Designing a minibinder against the copper resistance protein CopC

The target was CopC from Alphaproteobacteria, possibly a single domain of the protein: MSSRRFLSLIGAAGALLLVATQADAHARVVATTPAASATVTSTRAIAVTFSDRVAPAFSGLDLVTATGARIGVTSSVSEDGKTISGRTAGALAAGSYTVNWRAASNDGHRMTGTFAFTVR

The starting design was a 69-residue minibinder: SEKERKLLIARTRFAILFGILMYLIAERKKAKAKGPKAAKEIKILEKKMKIAKTGQKALFAYMEKLEAQ

The site on CopC consisted mostly of loops: Arg53 to Phe58, Glu79 to Gly81, and the Asn106–Asp107 turn, flanked by strand residues Ala104, Ser105, Gly108, His109 and Arg110. The binder met it with two helices. The first presented Arg11, Phe14, Phe18, Met22, Ile25 and Lys29, the last forming a salt bridge with the target's Glu79. The second presented Lys53, Lys57 and Phe60.

Every structure and every effect on binding described here came from computation, and none from experiment. Edits always refer to the binder, and each step was built on and compared with the best design so far.

1. Arg11Lys/Met22Lys gave a predicted loss. On the first helix, Arg11 had lain against the target's Asp107 and His109, hydrogen bonding to His109 and the Gly108 backbone, while Met22 had touched the target's Arg53 and Pro56. Lysine offers fewer hydrogen-bonding options than arginine, and at position 22 it could have brought like charges together. The variant had no reliable pose, so these were only possibilities.

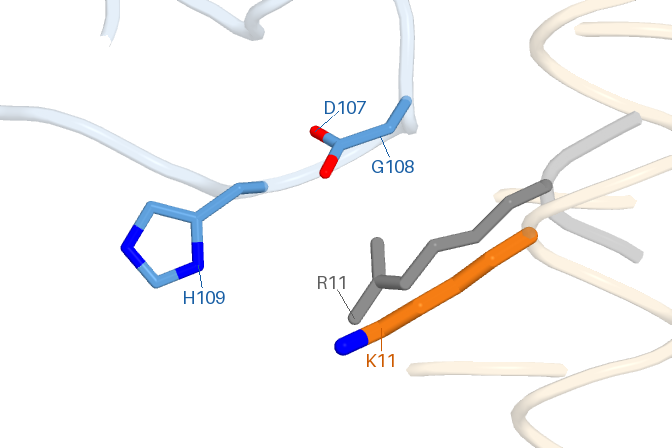
Arg11Lys beside the target's Asp107, Gly108 and His109, with the old side chain gray, the new one orange and target residues blue. These views use one predicted model apiece and draw its polar contacts as dashes; a bond that most other predictions lack is treated as absent in the text.

2. Arg11Lys/Phe14Leu was expected to reduce affinity. Phe14 had covered the target's Ala55 and the turn from Asn106 to Gly108, and leucine has less surface to offer there. The model could not place this variant with confidence, and either edit might have been responsible.

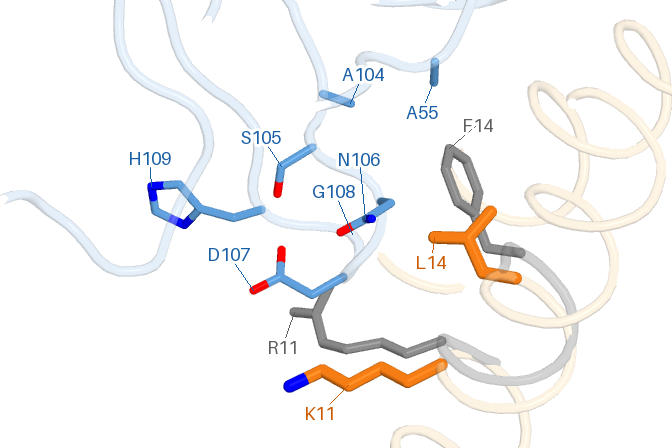
Phe14Leu and Arg11Lys near the target's Ala55 and Ala104 to His109.

3. With Phe18Tyr alone, the modelled interaction got weaker. Phe18, midway along the first helix, had nestled among the target's Arg53, Val54, Ala55 and Asn106. Adding one hydroxyl left the pose uncertain, which suggested little room for a longer ring or a buried polar group.

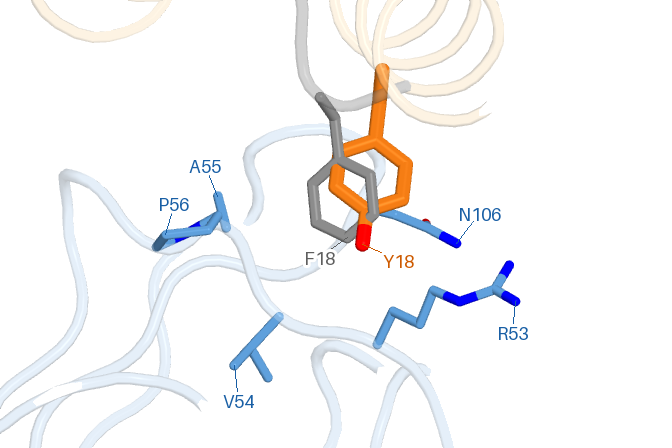
Phe18Tyr with the target's Arg53 to Pro56 and Asn106.

4. Phe60Glu was predicted to be harmful. From the second helix, Phe60 had rested against the target's Phe58, Ala104, Gly108 and Arg110. Glutamate might in principle pair with that arginine, but no convincing complex emerged. The ring's nonpolar surface was probably worth more than the charge.

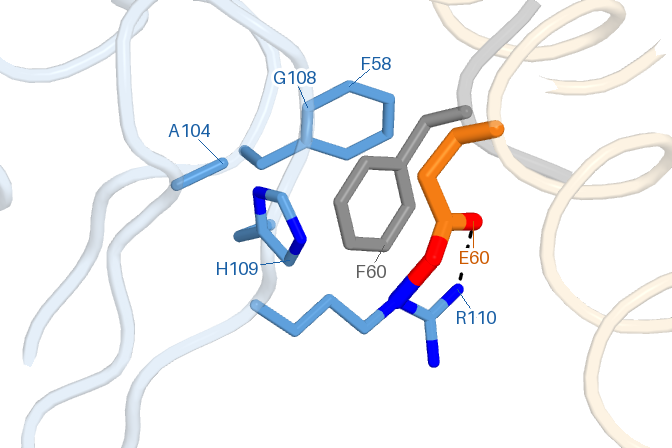
Phe60Glu with the target's Phe58, Ala104 and Gly108 to Arg110.

5. Phe18Glu/Phe60Glu made a poorer predicted binder. It replaced a ring on each helix with a carboxylate, and although both positions lay near target arginines, the pose was unreliable. Since Phe60Glu had already caused a loss alone, this said little about position 18.

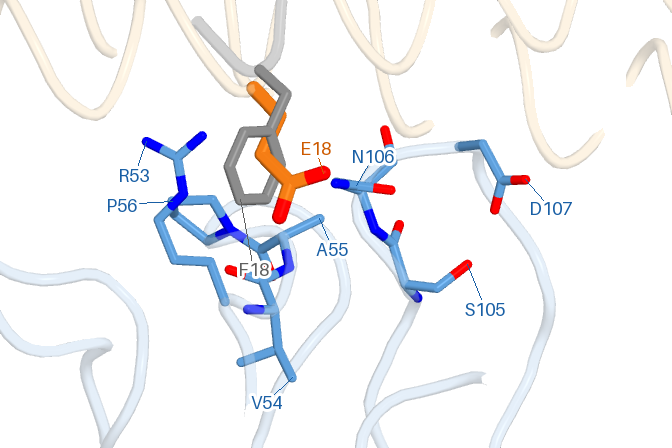
Phe18Glu near the target's Arg53 to Pro56 and Ser105 to Asp107, with the variant laid onto the earlier design's pose.

6. Phe14Gln/Lys53Arg brought a predicted loss. Glutamine put a polar amide where Phe14 had covered the target's Asn106–Gly108 turn, while arginine kept the charge of a second-helix lysine that had touched the target's Ala57. Losing the ring seemed the likelier cause, but the edits were not separated and the new contacts could not be trusted.

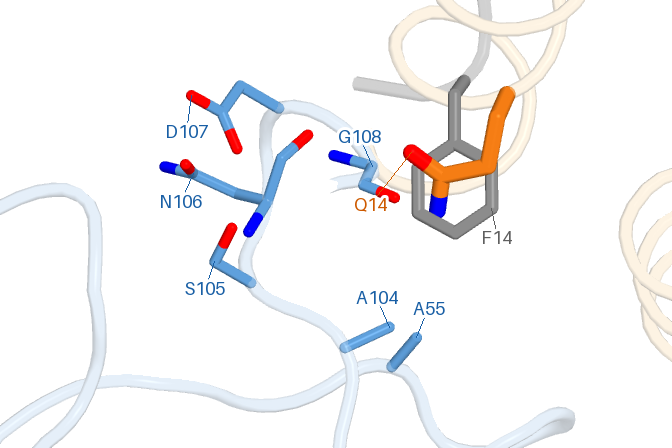
Phe14Gln beside the target's Ala55 and Ala104 to Gly108.

7. Phe18Leu/Gln56Glu was expected to lower affinity. Leucine kept position 18 nonpolar but made it smaller and branched. The binder's Gln56, on the second helix, had only grazed the target's Ala55 and Ala57, and now carried a charge. With no dependable pose, a poor fit at one position could not be told from an unwelcome charge at the other.

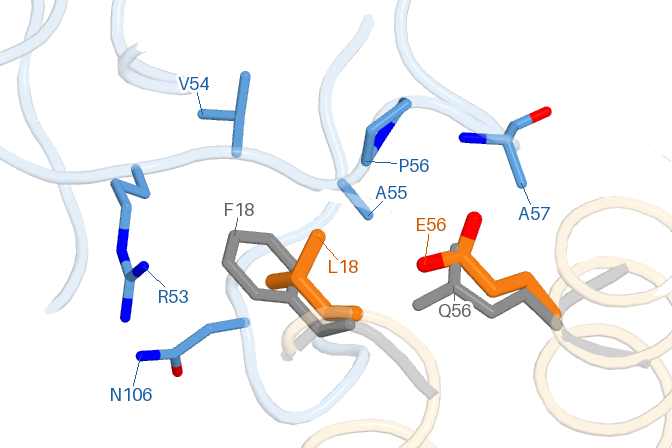
Phe18Leu and Gln56Glu near the target's Arg53 to Ala57 and Asn106, with the variant laid onto the earlier design's pose.

8. Ala15Asn/Phe18Arg weakened the modelled interaction. Ala15, on the first helix, had just brushed the target's Asn106, so a larger residue might have crowded it. Arginine at position 18 would have put a positive charge near the target's Arg53. Both explanations were tentative, as the binder found no clear placement.

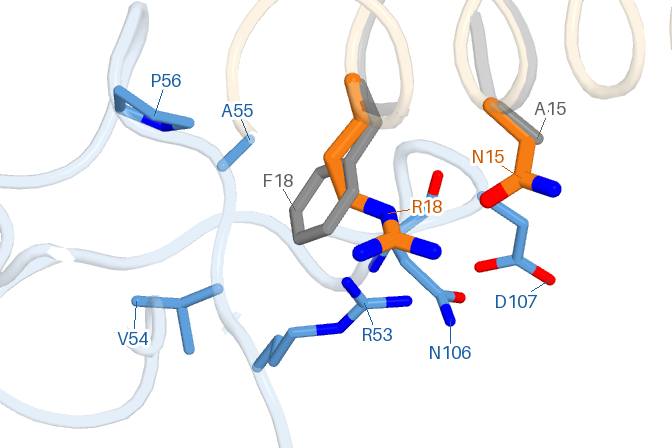
Phe18Arg and Ala15Asn near the target's Arg53 to Pro56, Asn106 and Asp107, with the variant laid onto the earlier design's pose.

9. Arg11His/Phe18Met gave a predicted gain and became the best design so far. His11 stayed against the target's His109 and hydrogen bonded to the Asp107 backbone, in place of the arginine's bonds. Met18 kept all of the phenylalanine's partners and also reached the target's Pro56. A flexible, unbranched side chain may have followed this loop better than a rigid ring, though the credit belonged to the pair.

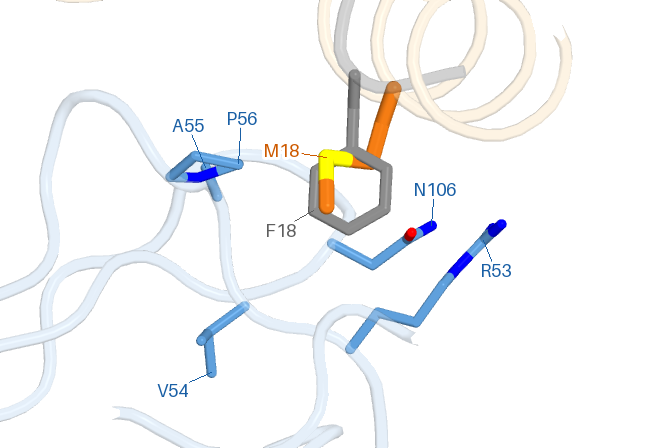
Phe18Met with the target's Arg53 to Pro56 and Asn106.

10. His11Asp/Ile25His was predicted to be very harmful, and the pose became uncertain. Aspartate removed the histidine that had bonded to the target's Asp107 backbone, and would have placed a negative charge near that acidic residue. Further along the first helix, Ile25 had touched the target's Glu79. Repulsion at position 11 was a plausible but unisolated cause.

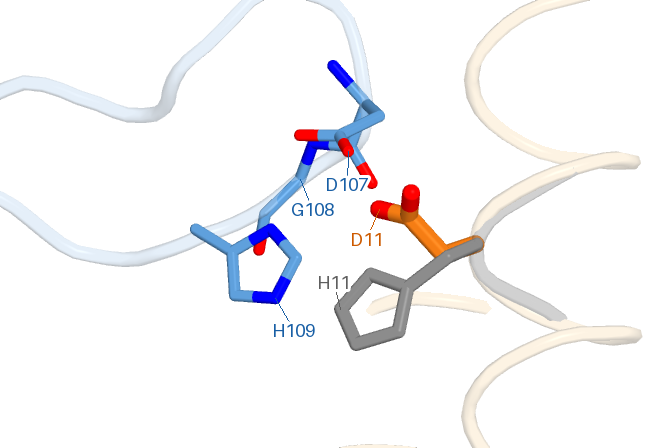
His11Asp near the target's Asp107, Gly108 and His109, with the variant laid onto the earlier design's pose.

11. Glu64Asp was expected to enhance affinity and was carried forward. In the best design so far, Glu64 on the second helix had formed a salt bridge with the target's Arg110, and aspartate kept it. The binder's Phe14 and Lys57 lost touch with the target's Phe58, so the contacts did not explain the gain. A shorter acid may simply have held the bridge with less flexibility.

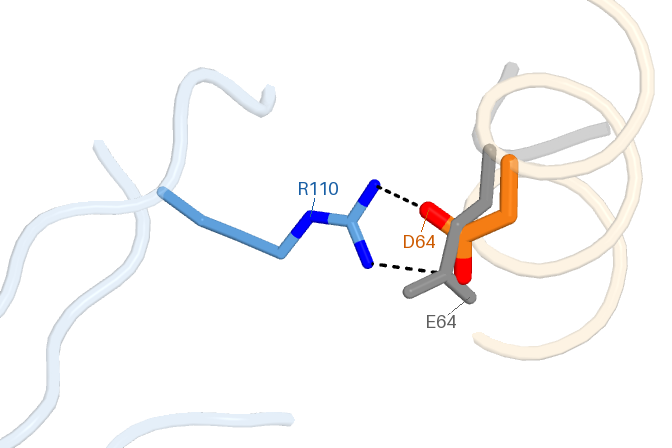
Glu64Asp with the target's Arg110.

12. Ala15Glu/Phe60Tyr produced a large predicted loss. Ala15 had by now settled against the target's Asp107, and glutamate brought a like charge close to it, despite hydrogen bonding to Asn106. Tyr60 gained a hydrogen bond to the target's Arg110 and kept Phe58, but left Ala104 and Gly108. The binder's Phe14 and Met63 picked up contacts with the target's Phe58 and Gly108, respectively. Repulsion and a displaced ring may both have outweighed these additions.

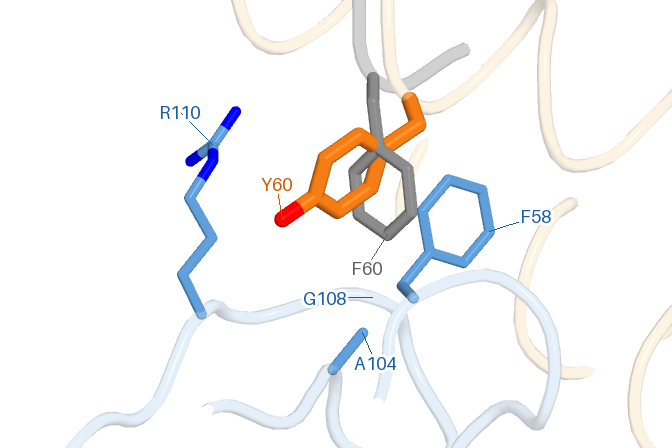
Phe60Tyr with the target's Phe58, Ala104, Gly108 and Arg110.

13. Leu21Phe/Lys53Arg made a better predicted binder, and both edits were kept. On the first helix, Leu21 had made no lasting contact, whereas Phe21 reached the target's Pro56, a natural partner for an aromatic ring. The binder's Lys53 had only skimmed the target's Pro56 and Ala57, but arginine lay against Ala57 and Phe58. The binder's Gln56 and Lys57 also gained contact with Phe58. Fuller coverage of this loop probably underlay the gain.

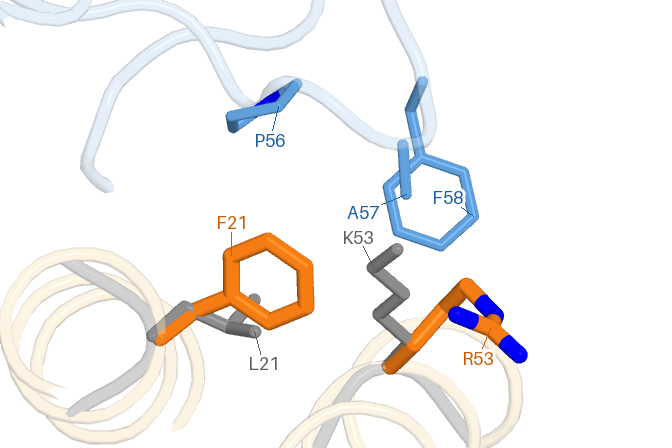
Lys53Arg and Leu21Phe around the target's Pro56, Ala57 and Phe58, with the old binder laid onto the new pose.

14. With Met18Glu/Met22Gln, the modelled interaction got much weaker. Glu18 kept only the target's Asn106, giving up the stretch from Arg53 to Pro56, and Gln22 held neither of its former partners, the target's Arg53 and Pro56. The binder's Phe14 traded the target's Ala55 for Phe58, Phe21 left Pro56, and Lys29 no longer rested against Glu79. Making both methionines polar appeared to loosen much of the first helix.

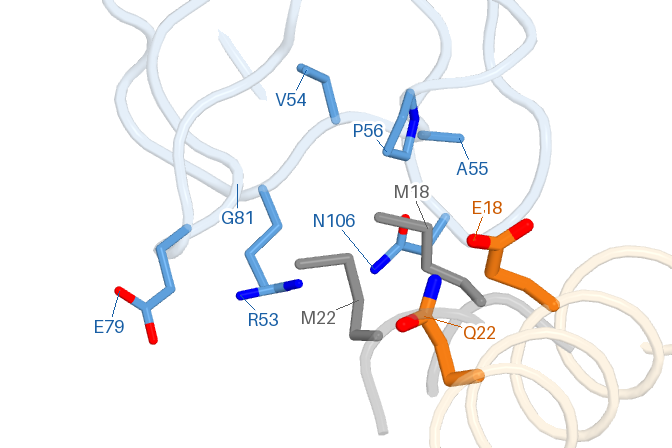
Met18Glu and Met22Gln near the target's Arg53 to Pro56, Glu79, Gly81 and Asn106.

15. Ile25Trp was predicted to be harmless but no improvement, and was not kept. Ile25 now only brushed the target's Pro56, while tryptophan spread across Pro56, Val77, Ser78 and Glu79. The extra contact brought no evident benefit, perhaps because this edge of the site was partly polar.

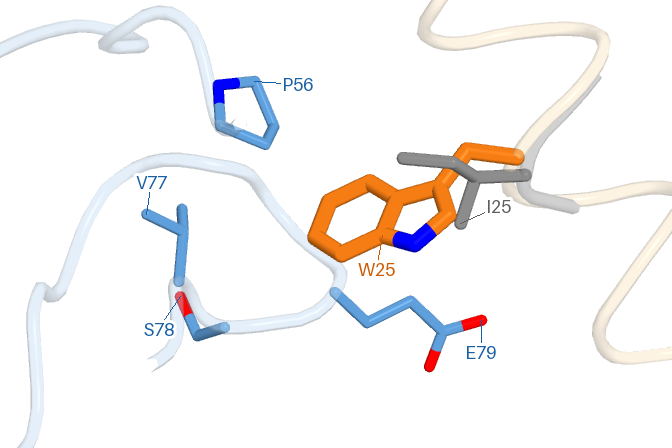
Ile25Trp with the target's Pro56, Val77, Ser78 and Glu79.

16. Ala15Gly/Met22Gln was expected to reduce affinity sharply. Gly15 lost the target's Asp107 and merely grazed Asn106; glycine also tends to destabilize helices. Gln22 kept the target's Arg53 but lost Pro56, and the unedited Met18 slipped off the target's Arg53, Val54 and Pro56. New contacts elsewhere, including a salt bridge from the binder's Arg28 to the target's Glu79, apparently could not compensate.

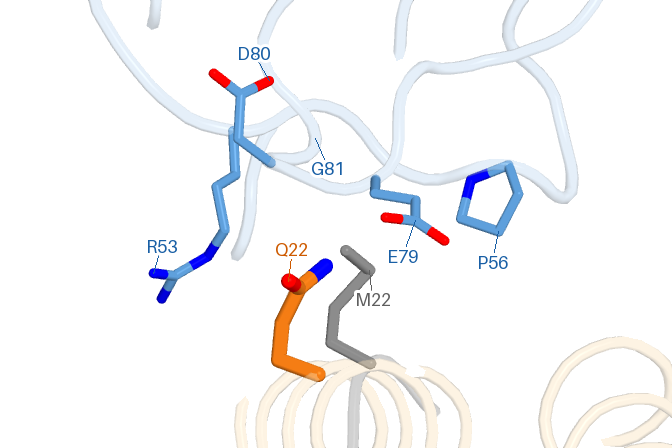
Met22Gln near the target's Arg53, Pro56 and Glu79 to Gly81.

17. Met18Glu alone gave a large predicted loss. Glutamate touched only the target's Ala55 and Asn106, with no salt bridge to its Arg53. The binder's Phe21 and Met22 both came away from the target's Pro56, and Lys29 no longer lay against Glu79. This edit was therefore damaging without help from Met22Gln, and Met18 seemed to seat its neighbors as well as making its own contacts.

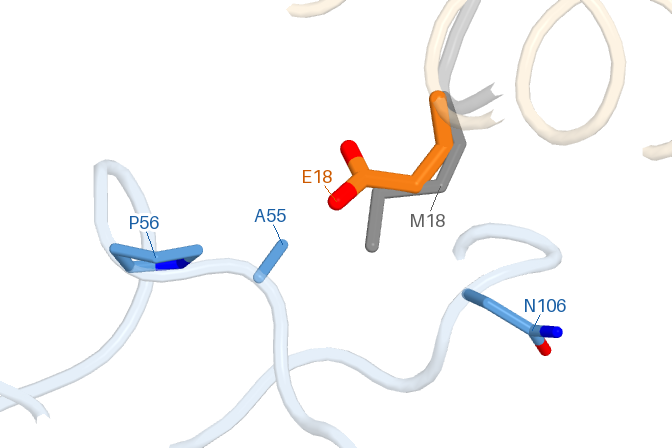
Met18Glu with the target's Ala55, Pro56 and Asn106, with the old binder laid onto the new pose.

18. Arg53His/Phe60Tyr was a poorer predicted binder. His53 still touched the target's Ala57 and Phe58. Tyr60 retained the target's Phe58, Gly108 and Arg110 and added a hydrogen bond to the Gly108 backbone, while the binder's Phe14 regained Phe58. These contacts did not account for the loss, though both variants containing Tyr60 had now fared worse.

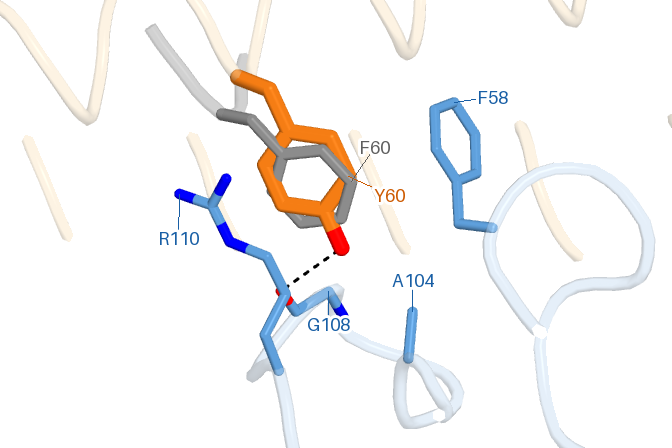
Phe60Tyr beside the target's Phe58, Ala104, Gly108 and Arg110.

19. Ile25Trp/Arg53Lys left predicted affinity about the same and was not kept. Tryptophan again covered the target's Pro56 and Val77 to Glu79, and lysine held the same partners as arginine, the target's Ala57 and Phe58. The binder's Met18 lost contact with the target's Arg53. As Ile25Trp alone was also neutral, lysine seemed an adequate substitute, hinting that Phe21 had mattered more in step 13.

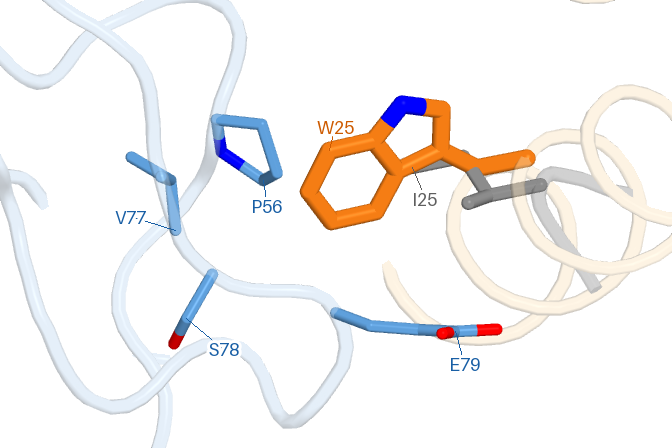
Ile25Trp against the target's Pro56 and Val77 to Glu79.

The best design overall came from step 13 and carried Arg11His/Phe18Met/Leu21Phe/Lys53Arg/Glu64Asp. It was a far better predicted binder than the start, with a confidently modelled interface.

Its sequence was: SEKERKLLIAHTRFAILMGIFMYLIAERKKAKAKGPKAAKEIKILEKKMKIARTGQKALFAYMDKLEAQ

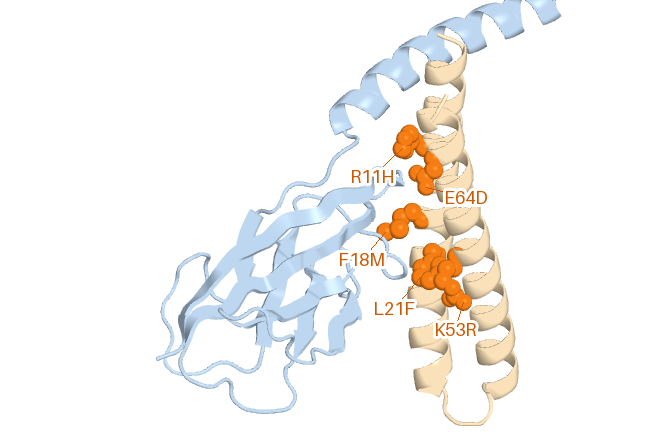
The whole final complex, with the target pale blue, the binder pale orange and the side chains that differ from the start as orange spheres.

Against CopC, the predictions favored nonpolar cover for the target's Arg53–Phe58 loop. The clearest requirement was at binder position 18, where methionine served well and glutamate or tyrosine each caused a predicted loss alone. Met22 and Phe21 extended that cover over the target's Pro56, and arginine or lysine at binder position 53 lay against the target's Ala57 and Phe58. Around the target's Asn106–Arg110 stretch, the favored binder had His11 for a backbone hydrogen bond, rings at Phe14 and Phe60, and a small Ala15, although positions 11, 14 and 15 were only ever changed in pairs. Salt bridges flanked the interface, from the binder's Lys29 to the target's Glu79 and from its Asp64 to the target's Arg110, where the shorter acid was preferred.

The predictions argued against acids at binder positions 18 and 60, even with target arginines nearby. Less directly, they disfavored acids near the target's Asp107, polar replacements for the binder's Phe14 and Met22, and tyrosine in place of its Phe60. Extra bulk at binder position 25 was tolerated but offered no predicted benefit.